# Reading a minibinder's interface with an acyl-CoA thioester hydrolase

The target was an acyl-CoA thioester hydrolase of the YbgC/YbaW family. Its binding site combined an exposed beta strand with a neighboring helix and loops rich in aromatic side chains.

Target sequence: MSRPTPLPASALPEGAFRATARIRFHECDPAGIVFFANWFALANVAVEEWFGAALGIDFHALHAERRTGTGFAHAEADYFAPGVMGEHIVLTPLVERIGGASYGLRVHIHRGEAELVRLRLVTATTNLDTRKAVPIPQDLRAALASYQARCAPPETLP

Starting minibinder, 66 residues: MKREAVVRVSNEDGHYHVSFDFYFEPAPEDTFEVKIINESDEPNPYVDQFREFGDEFKSILKGFMN

In the starting design, the binder's second strand paired with the target strand running from Ala73 to Tyr79. The binder's helices and a loop between them lay against target Phe35, Phe36, Ala37 and Phe40.

All structures and binding outcomes described here were computational predictions, and none was measured in an experiment. Each variant was built on the best design so far, called the reference, and ranked against it.

## 1. Phe20Ile

Binder Phe20, on the pairing strand, rested against target Phe36, Phe40 and Ala75. With isoleucine there, the variant ranked far better and became the reference.

Ile20 gave up target Phe36 but kept the other contacts, including its backbone hydrogen bonds. Binder Val18 now reached target Phe40 and binder Ile60 reached target Asn38, although binder Glu12 lost its salt bridge to target Arg3. A smaller, beta-branched side chain suits a strand and may have let its neighbors settle closer.

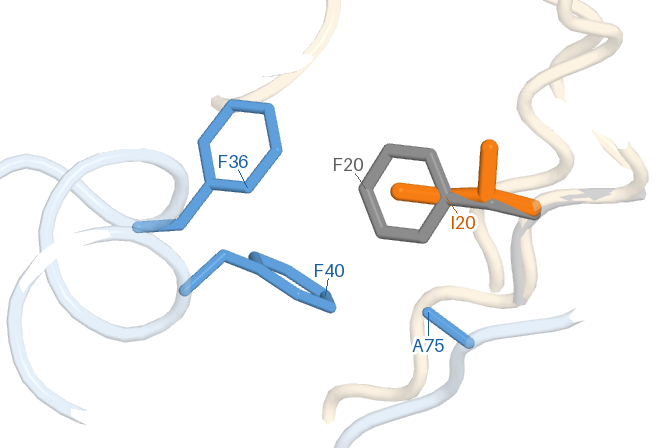
Phe20Ile, with the old side chain in gray, the new one in orange, and target Phe36, Phe40 and Ala75 in blue. Throughout, dashed lines are the polar contacts of just the one model drawn; a bond that most other predictions lack is treated as absent in the text.

## 2. Asn66Asp

Asn66, at the binder's C-terminus, only grazed target Gly69, Thr70, Gly71 and Leu128. Changing it to aspartate left the ranking about the same, so the reference stood. Asp66 added a faint contact with target Arg131, probably too loose for the opposite charges to matter.

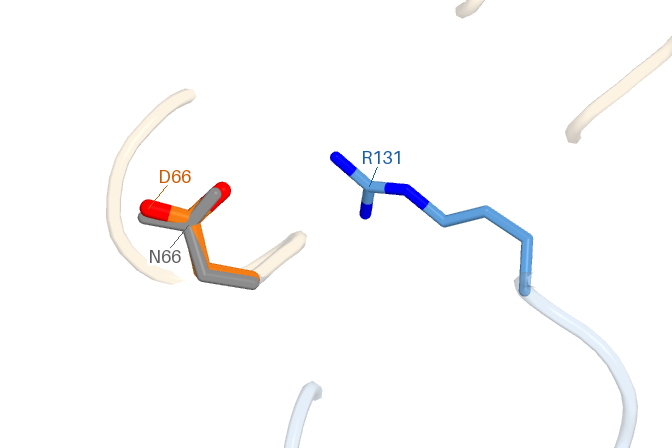
Asn66Asp shown with target Arg131.

## 3. His17Val

On the pairing strand, binder His17 lay against target Glu76 and Asp78, hydrogen bonding to Asp78 and the backbone of Ala77. The valine variant ranked worse and was dropped.

Val17 hardly reached those residues. Valine favors strands, but its side chain cannot form hydrogen bonds, and that loss likely outweighed new contacts elsewhere.

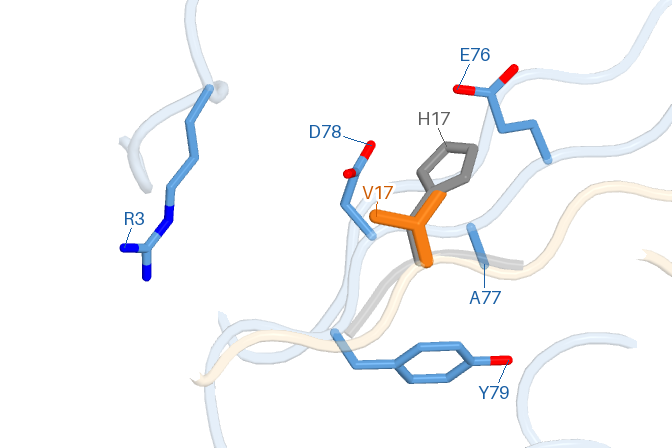
His17Val beside target Glu76, Ala77 and Asp78.

## 4. Tyr16Leu

Binder Tyr16 met target Tyr79 through both packing and a backbone hydrogen bond. Leucine in its place ranked about level with the reference, which stayed unchanged.

Leu16 preserved both interactions and added target Phe36, while binder Val18 and Phe57 lost touch with that ring. The gains and losses may have canceled out.

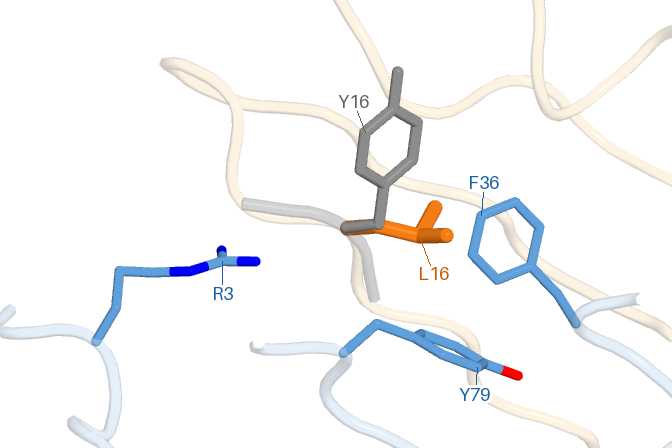
Tyr16Leu with target Phe36 and Tyr79.

## 5. Phe64Met

In the binder's second helix, Phe64 contacted target Phe40, Asn44 and Phe72. Substituting methionine produced a variant that ranked better, and it was carried forward.

Met64 retained both aromatic partners and the backbone hydrogen bond to target Phe72, but no longer touched Asn44. No contact was gained that would explain the result, though a flexible side chain may have fitted between the rings more comfortably.

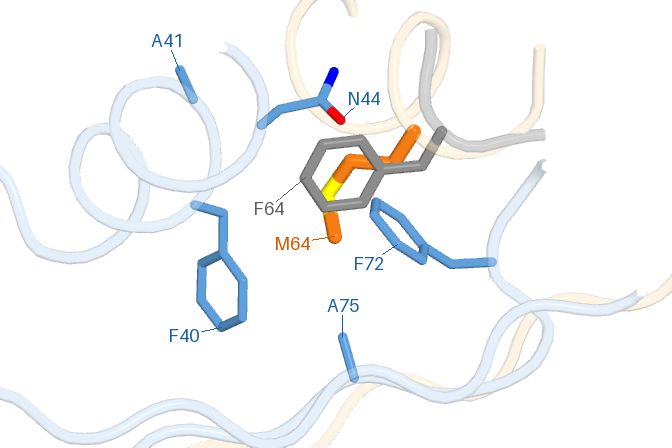
Phe64Met among target Phe40, Asn44 and Phe72.

## 6. Tyr16Leu + Phe53Arg

This variant paired leucine at binder position 16, where tyrosine touched target Tyr79, with arginine at loop position 53, where phenylalanine touched target Phe35. It ranked better, and both substitutions entered the reference.

Leu16 again added target Phe36, Arg53 stayed against target Phe35, and binder His15 gained target Asp78 and Phe80. Arginine can lie along an aromatic ring while leaving its charge in water. Leucine alone had made little difference, which hinted at a role for arginine, but that comparison used an earlier reference, so the credit remained with the pair.

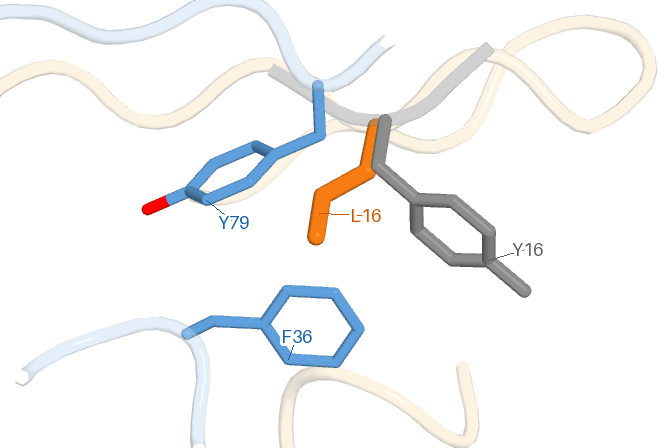
The Tyr16Leu substitution of this pair, with target Phe36 and Tyr79.

## 7. Ile60Ser

From the binder's second helix, Ile60 covered target Ala37, Asn38 and Ala41. Serine ranked worse here and was not kept. It made only a glancing contact with target Ala41, suggesting that a short, polar side chain left this largely nonpolar patch poorly covered.

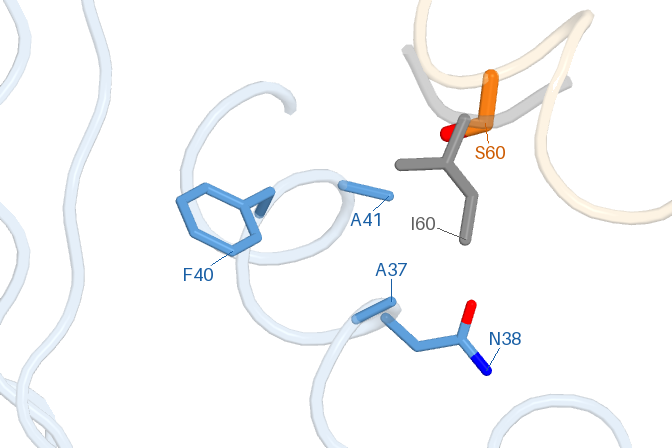
Ile60Ser facing target Ala37, Asn38, Phe40 and Ala41.

## 8. Phe22Tyr

Binder Phe22 sat against target Phe72 and Ala73 and paired with the backbone of Ala73. Adding a hydroxyl to make tyrosine gave a design that ranked worse, so phenylalanine stayed.

Tyr22 had the same partners, leaving no clear local explanation. Burying the hydroxyl may have been costly, and among several shifts farther away, binder Phe50 lost target Phe35 and Ala37.

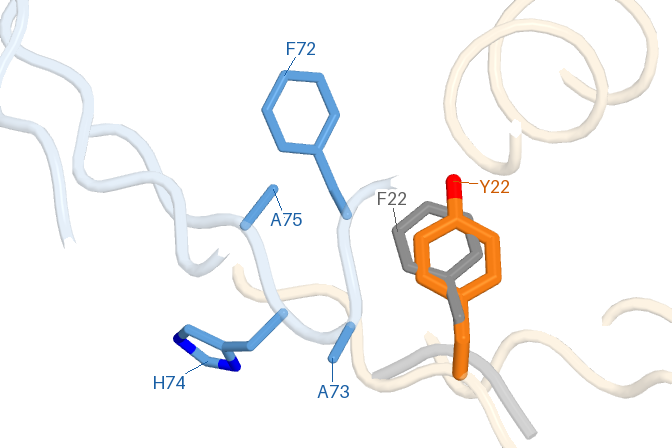
Phe22Tyr alongside target Phe72, Ala73 and His74.

## 9. Gln49Lys

Gln49, in the binder's first helix, just brushed target Phe35 and Phe36. The ranking hardly moved with lysine, and the reference was retained. Lys49 was similarly peripheral, so its charge probably remained in solvent.

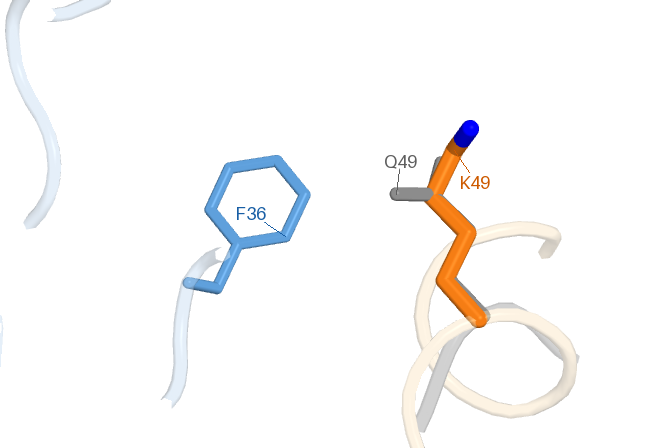
Gln49Lys near target Phe36.

## 10. Phe50Leu

Next along that helix, binder Phe50 pressed against target Phe35, Phe36 and Ala37. The leucine variant ranked better and took over as the reference.

Leu50 kept both rings and released Ala37, while binder Val18 and Gln49 closed in on target Phe36. As at position 20, trimming an aromatic side chain to an aliphatic one may have made room for neighboring residues.

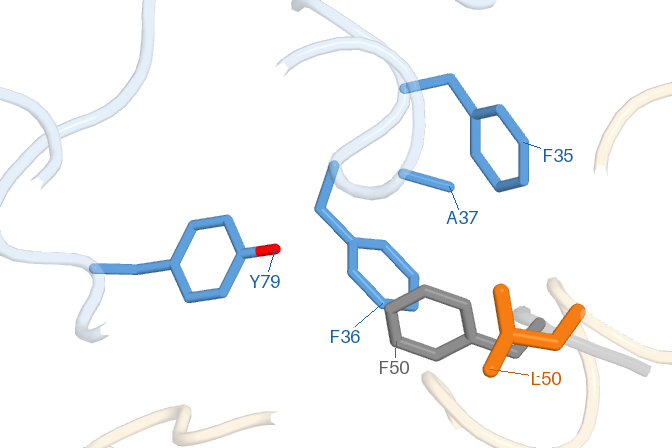
Phe50Leu with target Phe35, Phe36, Ala37 and Tyr79.

## 11. Arg53Trp

Binder Arg53, which leaned on target Phe35, was replaced by tryptophan. The result ranked worse and was set aside.

Trp53 spread across target Phe35, Ala37 and Asn38, but binder Glu56 lost its contact with Phe35 and its hydrogen bond to Asn38. The bulky ring may have displaced Glu56, or the missing positive charge may have left it unsupported.

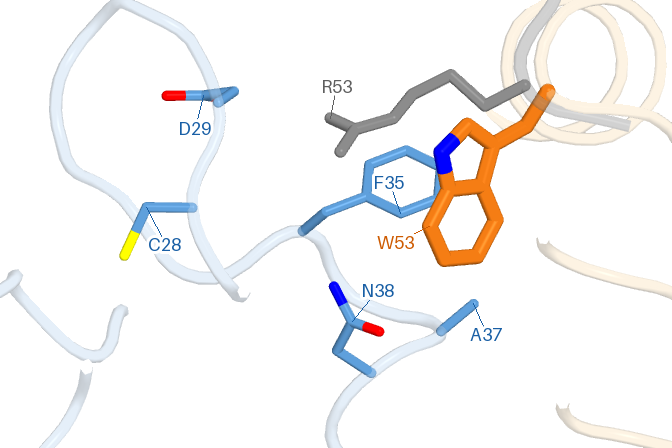
Arg53Trp beside target Asp29, Phe35, Ala37 and Asn38.

## 12. Phe24Leu + Gln49Asp

Binder Phe24, late in the pairing strand, scarcely reached target Arg131, while binder Gln49 now rested on target Phe36. Changing them to leucine and aspartate, respectively, left the rank essentially unchanged, and neither was adopted.

Leu24 remained marginal, and Asp49 only skimmed target Phe35 and Phe36. Both positions seemed to contribute little, although opposing effects could not be excluded.

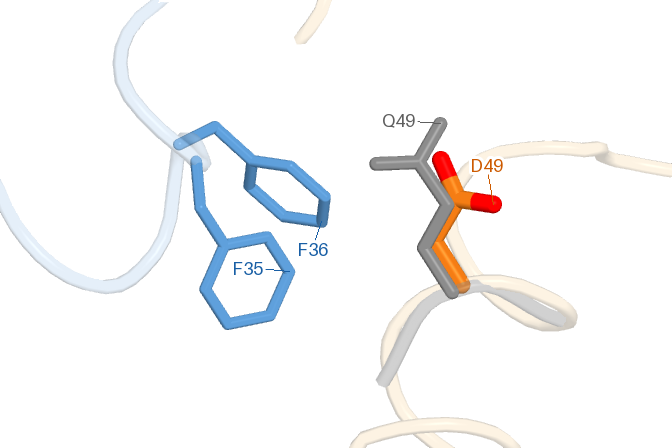
The Gln49Asp substitution of this pair, with target Phe35 and Phe36.

## 13. Arg53Asp + Ile60Trp

Aspartate replaced binder Arg53 beside target Phe35, and tryptophan replaced binder Ile60 over target Ala37, Asn38 and Ala41. Together they ranked worse, leaving the reference in place.

Asp53 had little contact with Phe35, while Trp60 reached target Phe40, Ala41, Asn44 and Phe72. Binder Glu56 again lost its contacts, and the backbone of binder Gly63 lost a hydrogen bond to target Asn44. Charge reversal near target Asp29, crowding by tryptophan, or both could have been responsible.

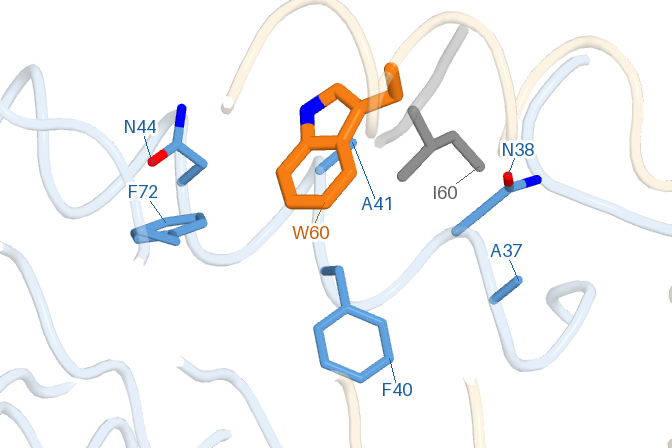
The Ile60Trp substitution of this pair, with target Ala37, Phe40, Ala41, Asn44 and Phe72.

## 14. Arg53Lys

Lysine took the place of binder Arg53 against target Phe35. This variant ranked on a par with the reference, so arginine remained.

Lys53 held the same contact, and binder Glu56 kept its own. A long, positive side chain appeared sufficient, perhaps because it complemented nearby acids such as binder Glu56 or target Asp29.

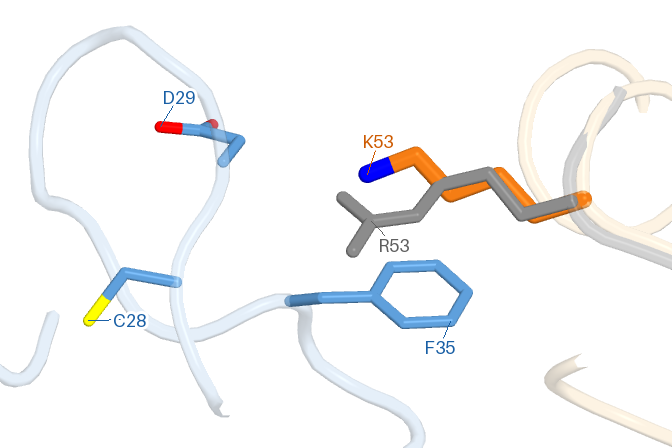
Arg53Lys near target Cys28, Asp29 and Phe35.

## 15. Asn66Arg

By this stage, binder Asn66 hydrogen bonded to target His63 and touched Gly71. Arginine ranked about the same and was not carried forward.

Arg66 lay against target Phe59 and Phe72 and hydrogen bonded to Asn44 and the backbone of Thr70 and Gly71. These richer contacts did not explain the flat result, though the cost of ordering a flexible terminus may have offset them.

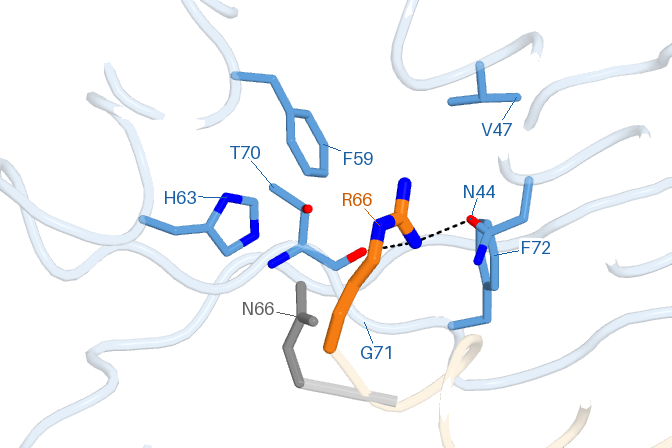
Asn66Arg among target Asn44, Phe59, His63, Thr70, Gly71 and Phe72.

## 16. Gln49Leu

Binder Gln49, in contact with target Phe36, was changed to leucine. There was no real shift in rank, and glutamine stayed. Leu49 engaged both Phe35 and Phe36 on the target, but extra nonpolar contact at this edge apparently offered little.

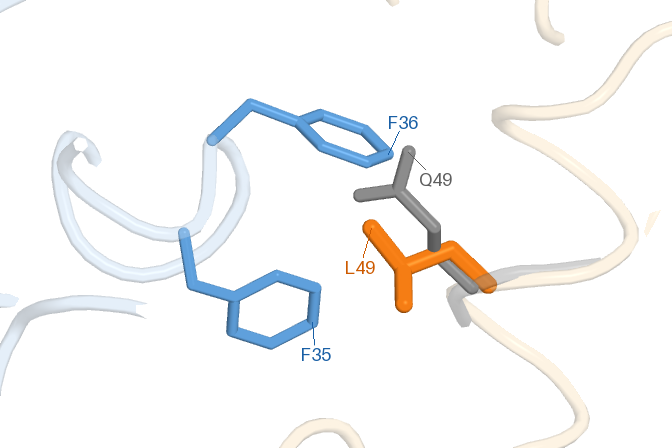
Gln49Leu next to target Phe35 and Phe36.

## 17. Arg53Leu

Here leucine replaced binder Arg53 on target Phe35. The variant ranked worse and was discarded.

Leu53 still touched the ring, yet binder Glu56 lost target Phe35 and Asn38, just as it had with tryptophan. Because leucine is much smaller, loss of the positive charge seemed a likelier shared cause than bulk.

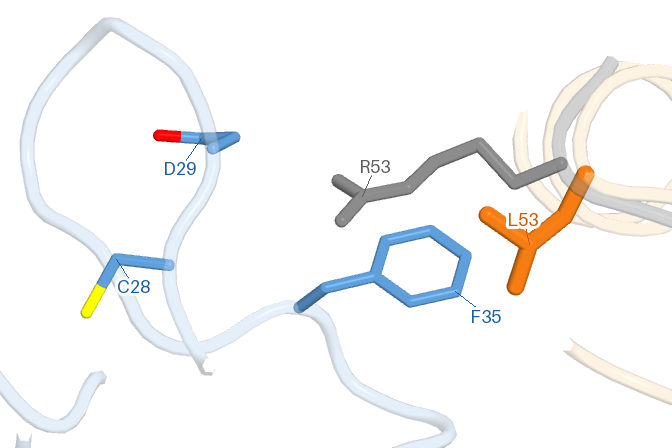
Arg53Leu with target Cys28, Asp29 and Phe35.

## 18. Asp21Lys

Asp21, on the binder's pairing strand, formed a hydrogen bond with target His74. Reversing its charge with lysine gave a similar ranking, and the reference held. Lys21 lost the bond and only grazed target Ala73 and His74, suggesting that this interaction mattered little.

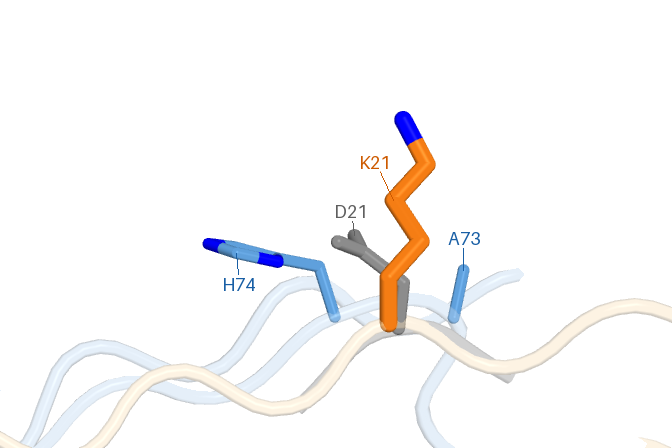
Asp21Lys beside target Ala73 and His74.

## The best design and what the predictions favor

The best design was variant 10, which carried Tyr16Leu + Phe20Ile + Phe50Leu + Phe53Arg + Phe64Met. It ranked far better than the start, and its interface was predicted with confidence.

Final sequence: MKREAVVRVSNEDGHLHVSIDFYFEPAPEDTFEVKIINESDEPNPYVDQLRERGDEFKSILKGMMN

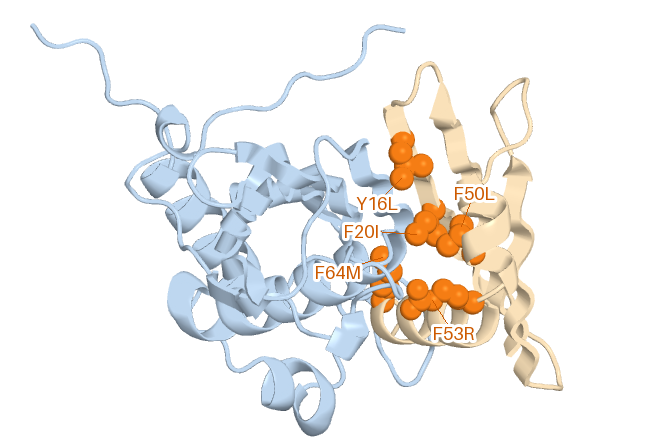
The whole final complex, with the target in pale blue, the binder in pale orange, and side chains that differ from the start as orange spheres.

The predictions favored a binder whose strand paired with the target's through the backbones of binder positions 16, 18, 20 and 22, with nonpolar side chains facing the target's aromatic rings. Along that strand, binder position 20 did much better with isoleucine than phenylalanine, position 22 preferred phenylalanine to tyrosine, and position 17 preferred a histidine able to hydrogen bond with target Asp78.

In the binder's helices, they favored medium-sized hydrophobic residues: Leu50 on target Phe35 and Phe36, Ile60 over target Ala37 and Ala41, and Met64 against target Phe40 and Phe72. Binder position 53 was best served by arginine or lysine, with binder Glu56 keeping its hydrogen bond to target Asn38. Binder positions 21, 49 and 66 tolerated the substitutions tried.

The choices to avoid, by these predictions, were phenylalanine at binder positions 20, 50 and 64, valine at 17, tyrosine at 22, serine at 60, and hydrophobic residues at 53. On this aromatic surface, side chains that left room for their neighbors often ranked better than larger ones that touched more of the target.